# Fitting a minibinder to an XRE family regulator

A lone phenylalanine is the only aromatic residue at a leucine-rich, largely helical site on this target, an XRE family transcriptional regulator from Burkholderiaceae. The binder is a 76-residue miniprotein with three helices.

Target sequence: MLPTTRKKLRGKKEEIGAEYPLAIAMALKEELGGSRQTIKKLARWTGASERTVQNWLGGVRGPSGPHLVALAKHSPAVHFAYLSMTGRADGPTSDVNASVALLREALALLTACRLS

Starting binder: HNNHNLSPGERAMARRIVRFIRRTSKKLIRLARKSKSKRKLRYALRDAKRMRREARKNPKAHRIFKRLIKELKKLV

Predicted structure:
Amino acid sequence: MLPTTRKKLRGKKEEIGAEYPLAIAMALKEELGGSRQTIKKLARWTGASERTVQNWLGGVRGPSGPHLVALAKHSPAVHFAYLSMTGRADGPTSDVNASVALLREALALLTACRLS
Amino acid sequence: HNNHNLSPGERAMARRIVRFIRRTSKKLIRLARKSKSKRKLRYALRDAKRMRREARKNPKAHRIFKRLIKELKKLV
Repeated sequence: MLPTTRKKLRGKKEEIGAEYPLAIAMALKEELGGSRQTIKKLARWTGASERTVQNWLGGVRGPSGPHLVALAKHSPAVHFAYLSMTGRADGPTSDVNASVALLREALALLTACRLS
Repeated sequence: HNNHNLSPGERAMARRIVRFIRRTSKKLIRLARKSKSKRKLRYALRDAKRMRREARKNPKAHRIFKRLIKELKKLV
């Protein structure tokens, strides 16, 4: 690790954005797996390209609003993941707790999808 | 437990998740340094120890949680 200039203004403002792609990827993999058949099914459900679906499964990008609606219509796991992300677990003093929860979710995705 | 024949896409996803864990762990440490609740920090430490054990199969993630534990211990 050789960080030369780390005084750039970044990090904080993207926290929610980073959570969303991973949460959707986890929901899809837990319910459906990550096979080629799953990719084709998700493409049919949403009208998205297979590359776009691969990006969702990989946690690279979260679905757009219309794609999220289509996924949630077909996938209870996706619907629940979205609602869970919008719900409030503890309240305004939970920044430490929120960060712990995000780490737990990310680790679960890393281990459950054989990404170790 | 399972095969470790990860596709290139799966390896890329794993790297992205590890980077997210690293960034979020650093944020947690910064928040913990500002926290006045020792109780909240002790719970976070307990959870970090559990996450380190769960991360045992991913050396990079395991090291991140190991560091997180070390930093939280300084604060509780």

All structures and binding outcomes here are computed, and none has been measured. Each variant makes replacements in the binder and is compared with the baseline, the best design up to that point.

## 1. Phe20Leu and Ala44Trp

Binder Phe20 rests against target Leu22, Leu102 and Ala106, while Ala44 grazes target Val96 and Val100. What do Phe20Leu and Ala44Trp do together?

Result: The variant is far less likely to bind, by the model, which cannot place it reliably. Losing the ring or crowding position 44 could be responsible.

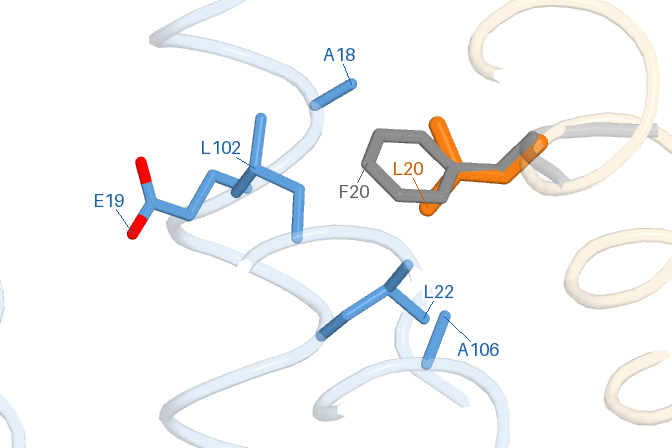
Phe20Leu overlaid on the baseline pose near target Leu22, Leu102 and Ala106, with the old side chain gray, the new one orange and target residues blue. Here and below, any dashes link polar atoms that lie close in one sampled model; the description keeps to bonds found in a majority of the models.

## 2. Phe65Asn

Phe65, on the binder's third helix, lies against target Leu103 and Leu107. How does Phe65Asn fare?

Result: It is expected to hurt. Asn65 keeps no lasting target contact, and other residues moving against Leu107 do not compensate. A small polar group probably covers these leucines poorly.

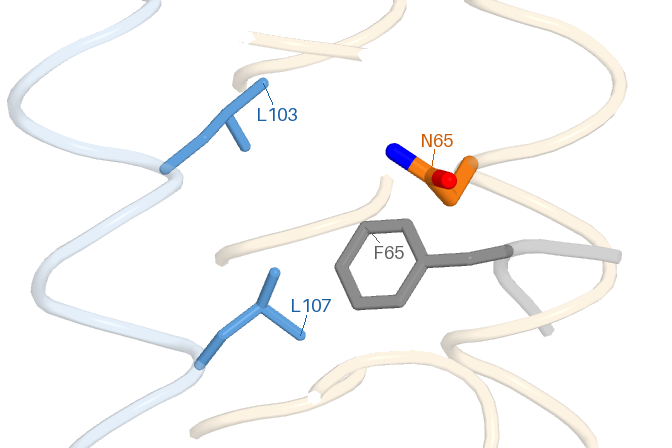
Phe65Asn beside target Leu103 and Leu107.

## 3. Phe20Trp and Ser25Val

Binder Phe20 meets target Leu22, Leu102 and Ala106, and Ser25 skims target Leu103. What follows from Phe20Trp with Ser25Val?

Result: Binding becomes less likely, by the model. Trp20 reaches target Phe80, Ser84 and Ala89, and Val25 meets Leu103, but the binder shifts and its Thr24 leaves target Ser99. The added bulk may disturb the fit.

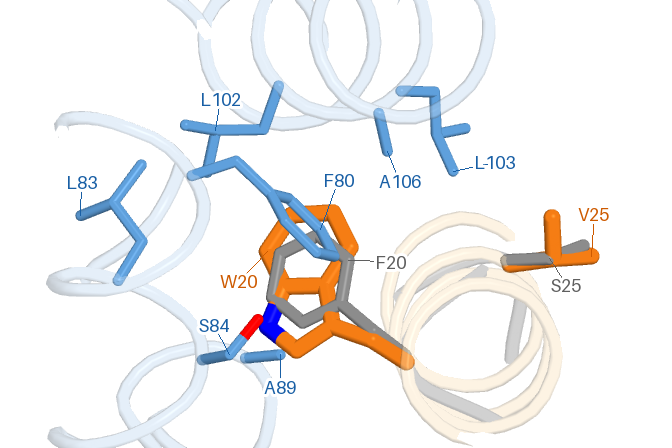
Phe20Trp and Ser25Val near target Phe80, Ser84, Ala89 and Leu103.

## 4. Met13Gln and Arg16Met

On the binder's first helix, Met13 touches target Gly58 and Arg16 touches target Val60. What about Met13Gln with Arg16Met?

Result: Predicted binding is about level. Both contacts survive, and Gln13 adds a hydrogen bond to Gly58's backbone and reaches target Cys113, with no evident net benefit.

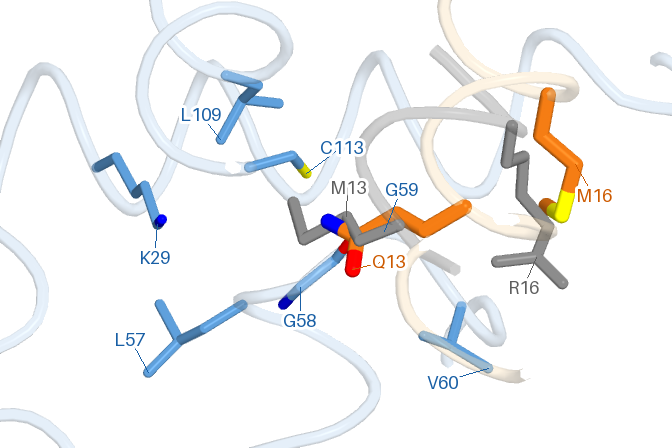
Met13Gln and Arg16Met near target Gly58, Val60 and Cys113.

## 5. Asn2Trp and Leu6Trp

In the binder's opening loop, Asn2 has no regular partner and Leu6 brushes target Arg114 and Ser116. What do Asn2Trp and Leu6Trp change?

Result: The model sees little difference. The pose moves, with Trp6 against target Ala25, Met26, Lys29 and Ser116, and Trp2 just reaching Lys29. The contacts do not explain why this brings no gain.

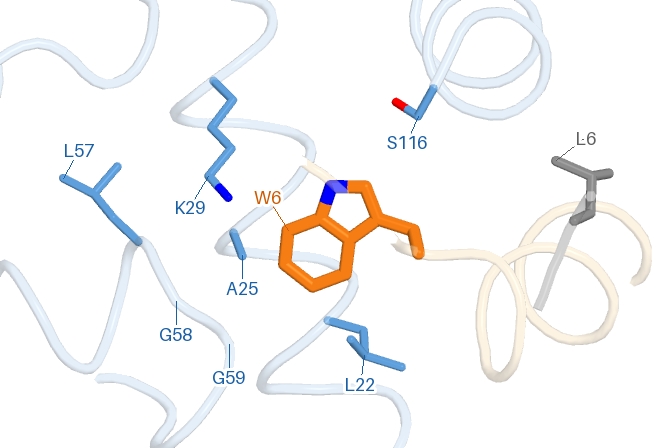
Leu6Trp near target Ala25, Lys29 and Ser116.

## 6. Ile21Glu

Binder Ile21 sits against target Leu103 and Ala106. What is the effect of Ile21Glu?

Result: This replacement is expected to hurt. Glu21 keeps Ala106 and hydrogen-bonds to the backbone of target Leu107, but loses Leu103. Placing a carboxylate among nonpolar side chains likely costs more than that bond returns.

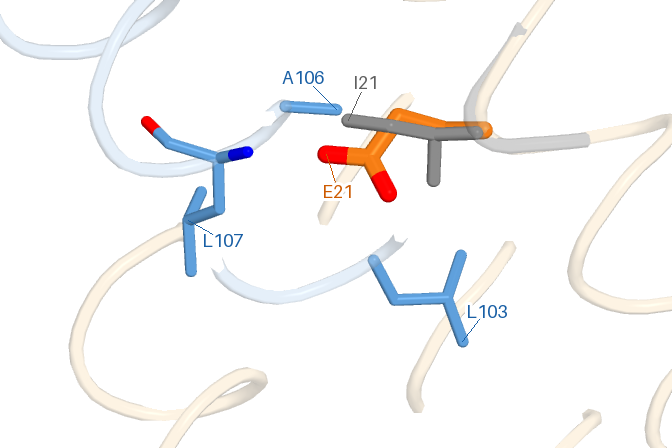
Ile21Glu beside target Leu103, Ala106 and Leu107.

## 7. Lys40Tyr and Phe65Leu

Binder Lys40 leans on target Val96 and Asn97, and Phe65 on target Leu103 and Leu107. How do Lys40Tyr and Phe65Leu compare?

Result: By the model, this variant is less likely to bind. Tyr40 only skims its neighbors, and Leu65 has no lasting target contact. Leucine may lack the ring's reach, though either replacement could matter.

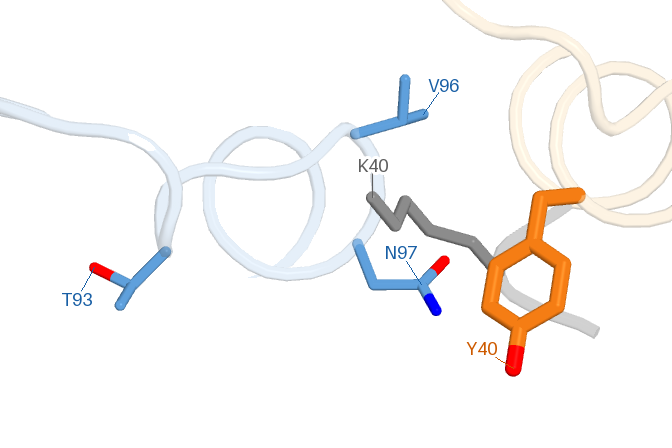
Lys40Tyr beside target Val96 and Asn97.

## 8. Asn3Gln and Met51Phe

Binder Asn3 has no consistent target contact, while Met51, on the second helix, meets target Leu103, Arg104 and Leu107. What comes of Asn3Gln with Met51Phe?

Result: Expected binding hardly moves. Gln3 stays unengaged, and Phe51 keeps methionine's partners while adding target Val100. Position 51 seems to accept either large nonpolar side chain.

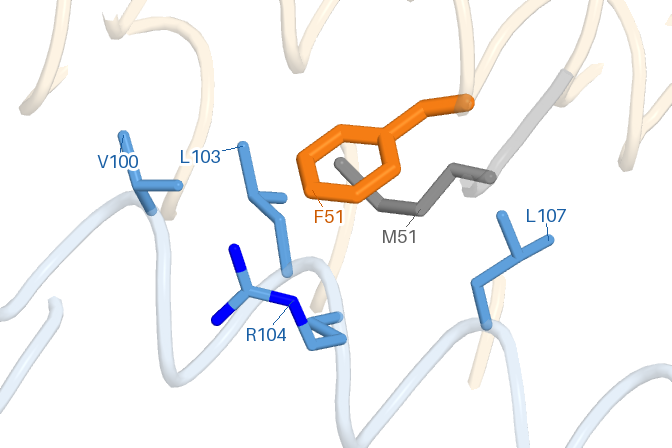
Met51Phe against target Val100, Leu103, Arg104 and Leu107.

## 9. Arg16Tyr and Ile21Trp

Binder Arg16 touches target Val60, and Ile21 meets target Leu103 and Ala106. What happens with Arg16Tyr and Ile21Trp?

Result: The pair is expected to hurt badly, and no dependable pose emerges. Tryptophan may not fit where isoleucine sat, but tyrosine's share is unknown.

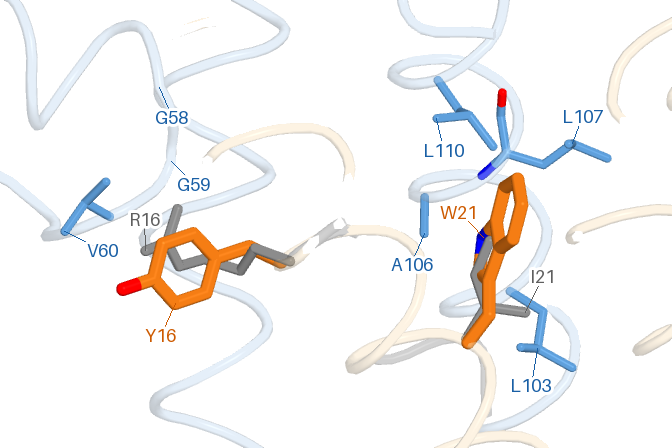
Arg16Tyr and Ile21Trp overlaid on the baseline pose near target Val60, Leu103 and Ala106.

## 10. Glu10Gln and Arg16Lys

Binder Glu10 lacks a regular partner, and Arg16 lies against target Val60. How do Glu10Gln and Arg16Lys fare?

Result: The variant is more likely to bind, by the model, and becomes the baseline. Lys16 forms a salt bridge with target Glu30, which Gln10 brushes. Binder Met13, Ile17 and Phe20 gain target Ala77, Phe80 and Leu83, respectively. Pairing with Glu30 and removing a nearby negative charge may both help seat the helix.

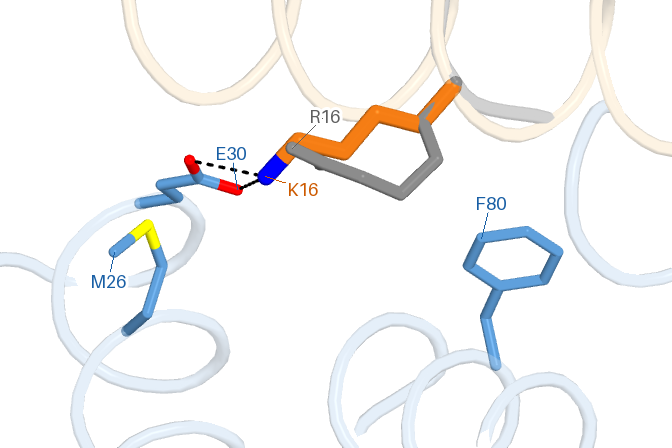
Arg16Lys near target Met26, Glu30 and Phe80.

## 11. Val18Met and Phe20Lys

Binder Val18 touches target Leu110, and Phe20 now nestles among target Phe80, Leu83, Ala89, Leu102 and Ala106. What do Val18Met and Phe20Lys do?

Result: They are expected to hurt greatly. Lys20 trades that pocket for a hydrogen bond to target Ser84's backbone and a salt bridge with target Asp90. Met18 only grazes Leu110, and binder Lys16 loses its bridge. Polar bonds probably cannot replace the ring's packing, though Met18 may contribute.

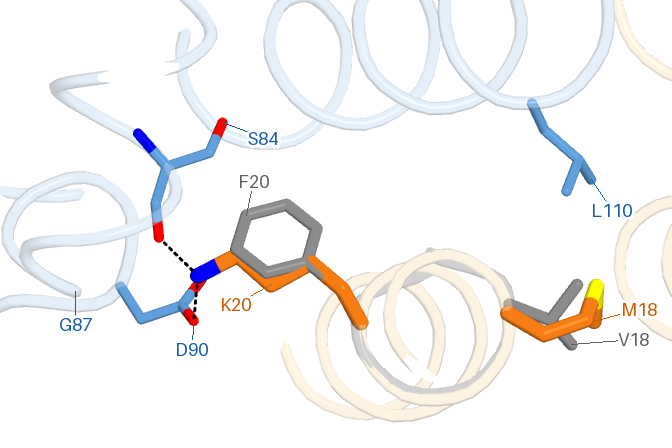
Phe20Lys and Val18Met near target Ser84, Asp90 and Leu110.

## 12. Ala12Ile and Ser35Glu

Binder Ala12 just reaches target Glu30, and the loop residue Ser35 just reaches target Val96. What about Ala12Ile with Ser35Glu?

Result: Together they are expected to help, and both are carried forward. Ile12 settles against Glu30 and Glu35 against Val96, although binder Leu41 leaves that valine. The longer side chains may close gaps at the interface's edges, with neither tested alone.

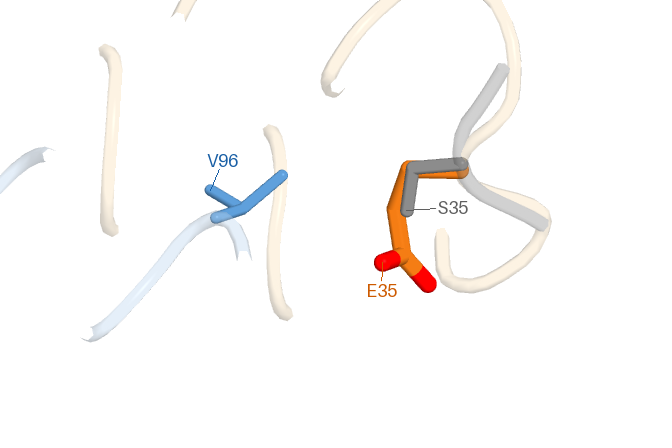
Ser35Glu beside target Val96.

## 13. Gly9Ser and Ala14Glu

Binder Gly9 brushes target Glu30, and Ala14 brushes target Leu110 and Cys113. What follows from Gly9Ser and Ala14Glu?

Result: The model makes binding less likely. Ser9 has no lasting contact, while Glu14 meets Leu110 and forms a salt bridge with target Arg114. However, binder Lys16 loses Glu30, and Met13 loses target Ala77 and Cys113. The new bridge may come at the expense of the helix's seating.

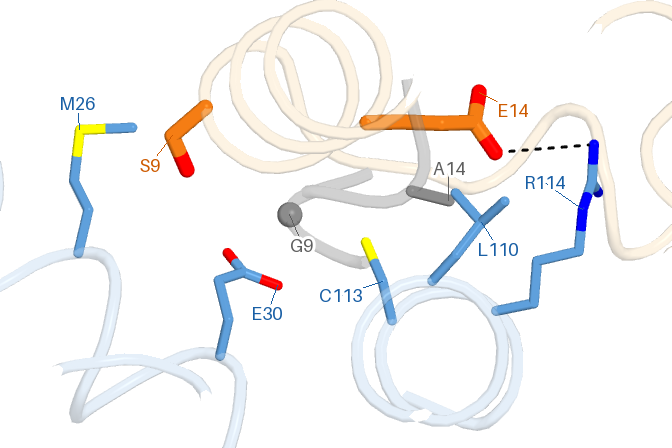
Ala14Glu and Gly9Ser near target Glu30, Leu110 and Arg114.

## 14. Thr24Val

Binder Thr24 lies against target Ser99, Leu102 and Leu103. What does Thr24Val do?

Result: It is expected to help and joins the baseline. Val24 keeps all three partners and adds target Ala89. Swapping a hydroxyl for a methyl preserves the shape and probably suits the leucines better.

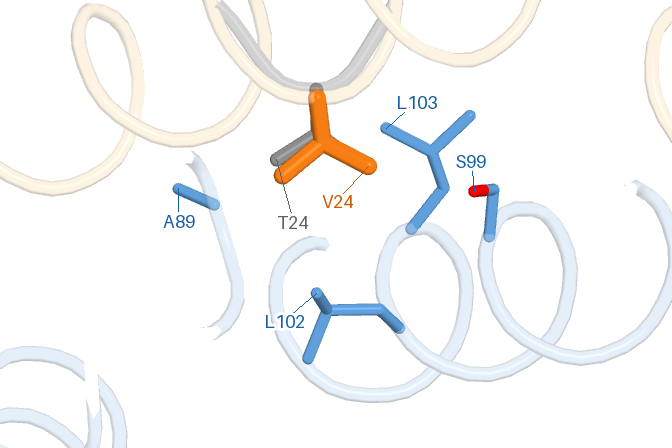
Thr24Val among target Ala89, Ser99, Leu102 and Leu103.

## 15. Leu31His and Arg50Tyr

Binder Leu31 touches target Ser94 and Asp95, and Arg50 sits near the similarly charged target Arg104. How do Leu31His and Arg50Tyr compare?

Result: Predicted binding is essentially unchanged, so the baseline stays. His31 hydrogen-bonds to Ser94, and Tyr50 removes the charge pairing without finding a partner. Gains may be offset by losses, such as binder Phe20 leaving target Leu102.

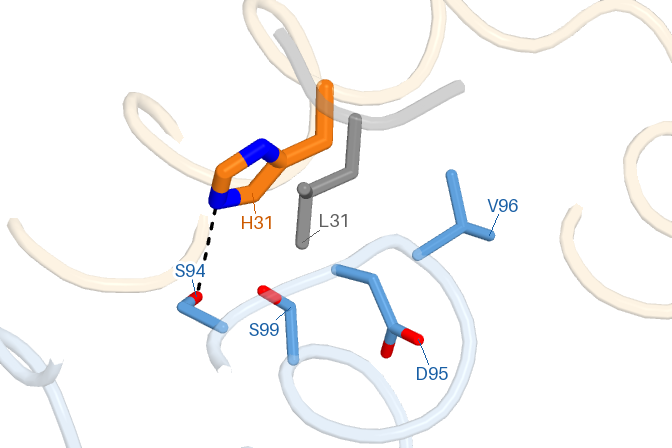
Leu31His near target Ser94, Asp95 and Val96.

## 16. Ile21Val and Phe65Ile

Binder Ile21 meets target Leu103 and Ala106, and Phe65 meets target Leu103 and Leu107. What is the effect of Ile21Val with Phe65Ile?

Result: The variant is much less likely to bind, by the model. Val21 keeps only Leu103, Ile65 keeps only Leu107, and binder Lys16 loses its bridge. Shrinking both side chains probably leaves the nonpolar center underfilled.

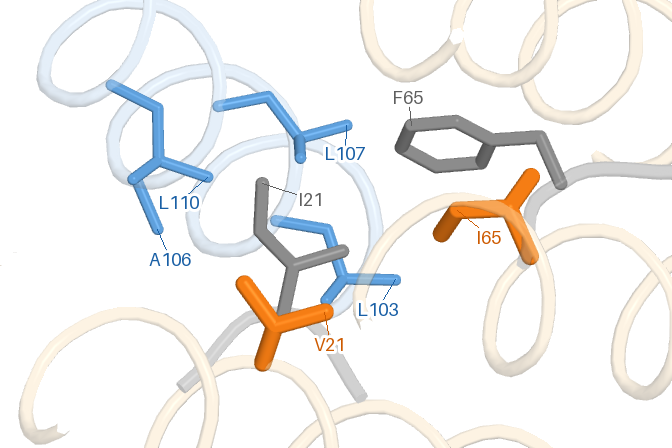
Ile21Val and Phe65Ile near target Leu103, Ala106 and Leu107.

## What does this target want from a binder?

The best design is variant 14, which carries Glu10Gln, Ala12Ile, Arg16Lys, Thr24Val and Ser35Glu. By the model, it is far more likely to bind than the starting design, and its interface is predicted with confidence.

Final binder: HNNHNLSPGQRIMARKIVRFIRRVSKKLIRLARKEKSKRKLRYALRDAKRMRREARKNPKAHRIFKRLIKELKKLV

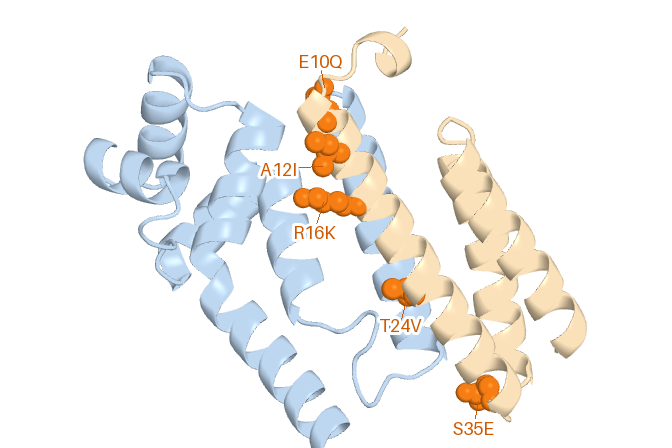
The final complex, with the target pale blue, the binder pale orange and side chains that differ from the start as orange spheres.

The predictions favor closely fitted nonpolar side chains over target Phe80, Leu83, Leu102, Leu103, Ala106, Leu107 and Leu110. Binder Ile17, Phe20, Ile21, Val24, Met51 and Phe65 supply them. Phenylalanine is favored at 20 and 65 and isoleucine at 21, since every variant altering these positions fares worse, although most also carry a second replacement. Valine is preferred to threonine at 24, and position 51 appears to take methionine or phenylalanine.

Around the edges, the model favors binder Lys16 paired with target Glu30, alongside a neutral Gln10, and the longer Ile12 and Glu35 against target Glu30 and Val96. Each of these is supported only as part of a pair.

The predictions argue against placing charges in the nonpolar center, shrinking its side chains or crowding it with tryptophan. They also give little reason to add a salt bridge or hydrogen bond that displaces existing packing.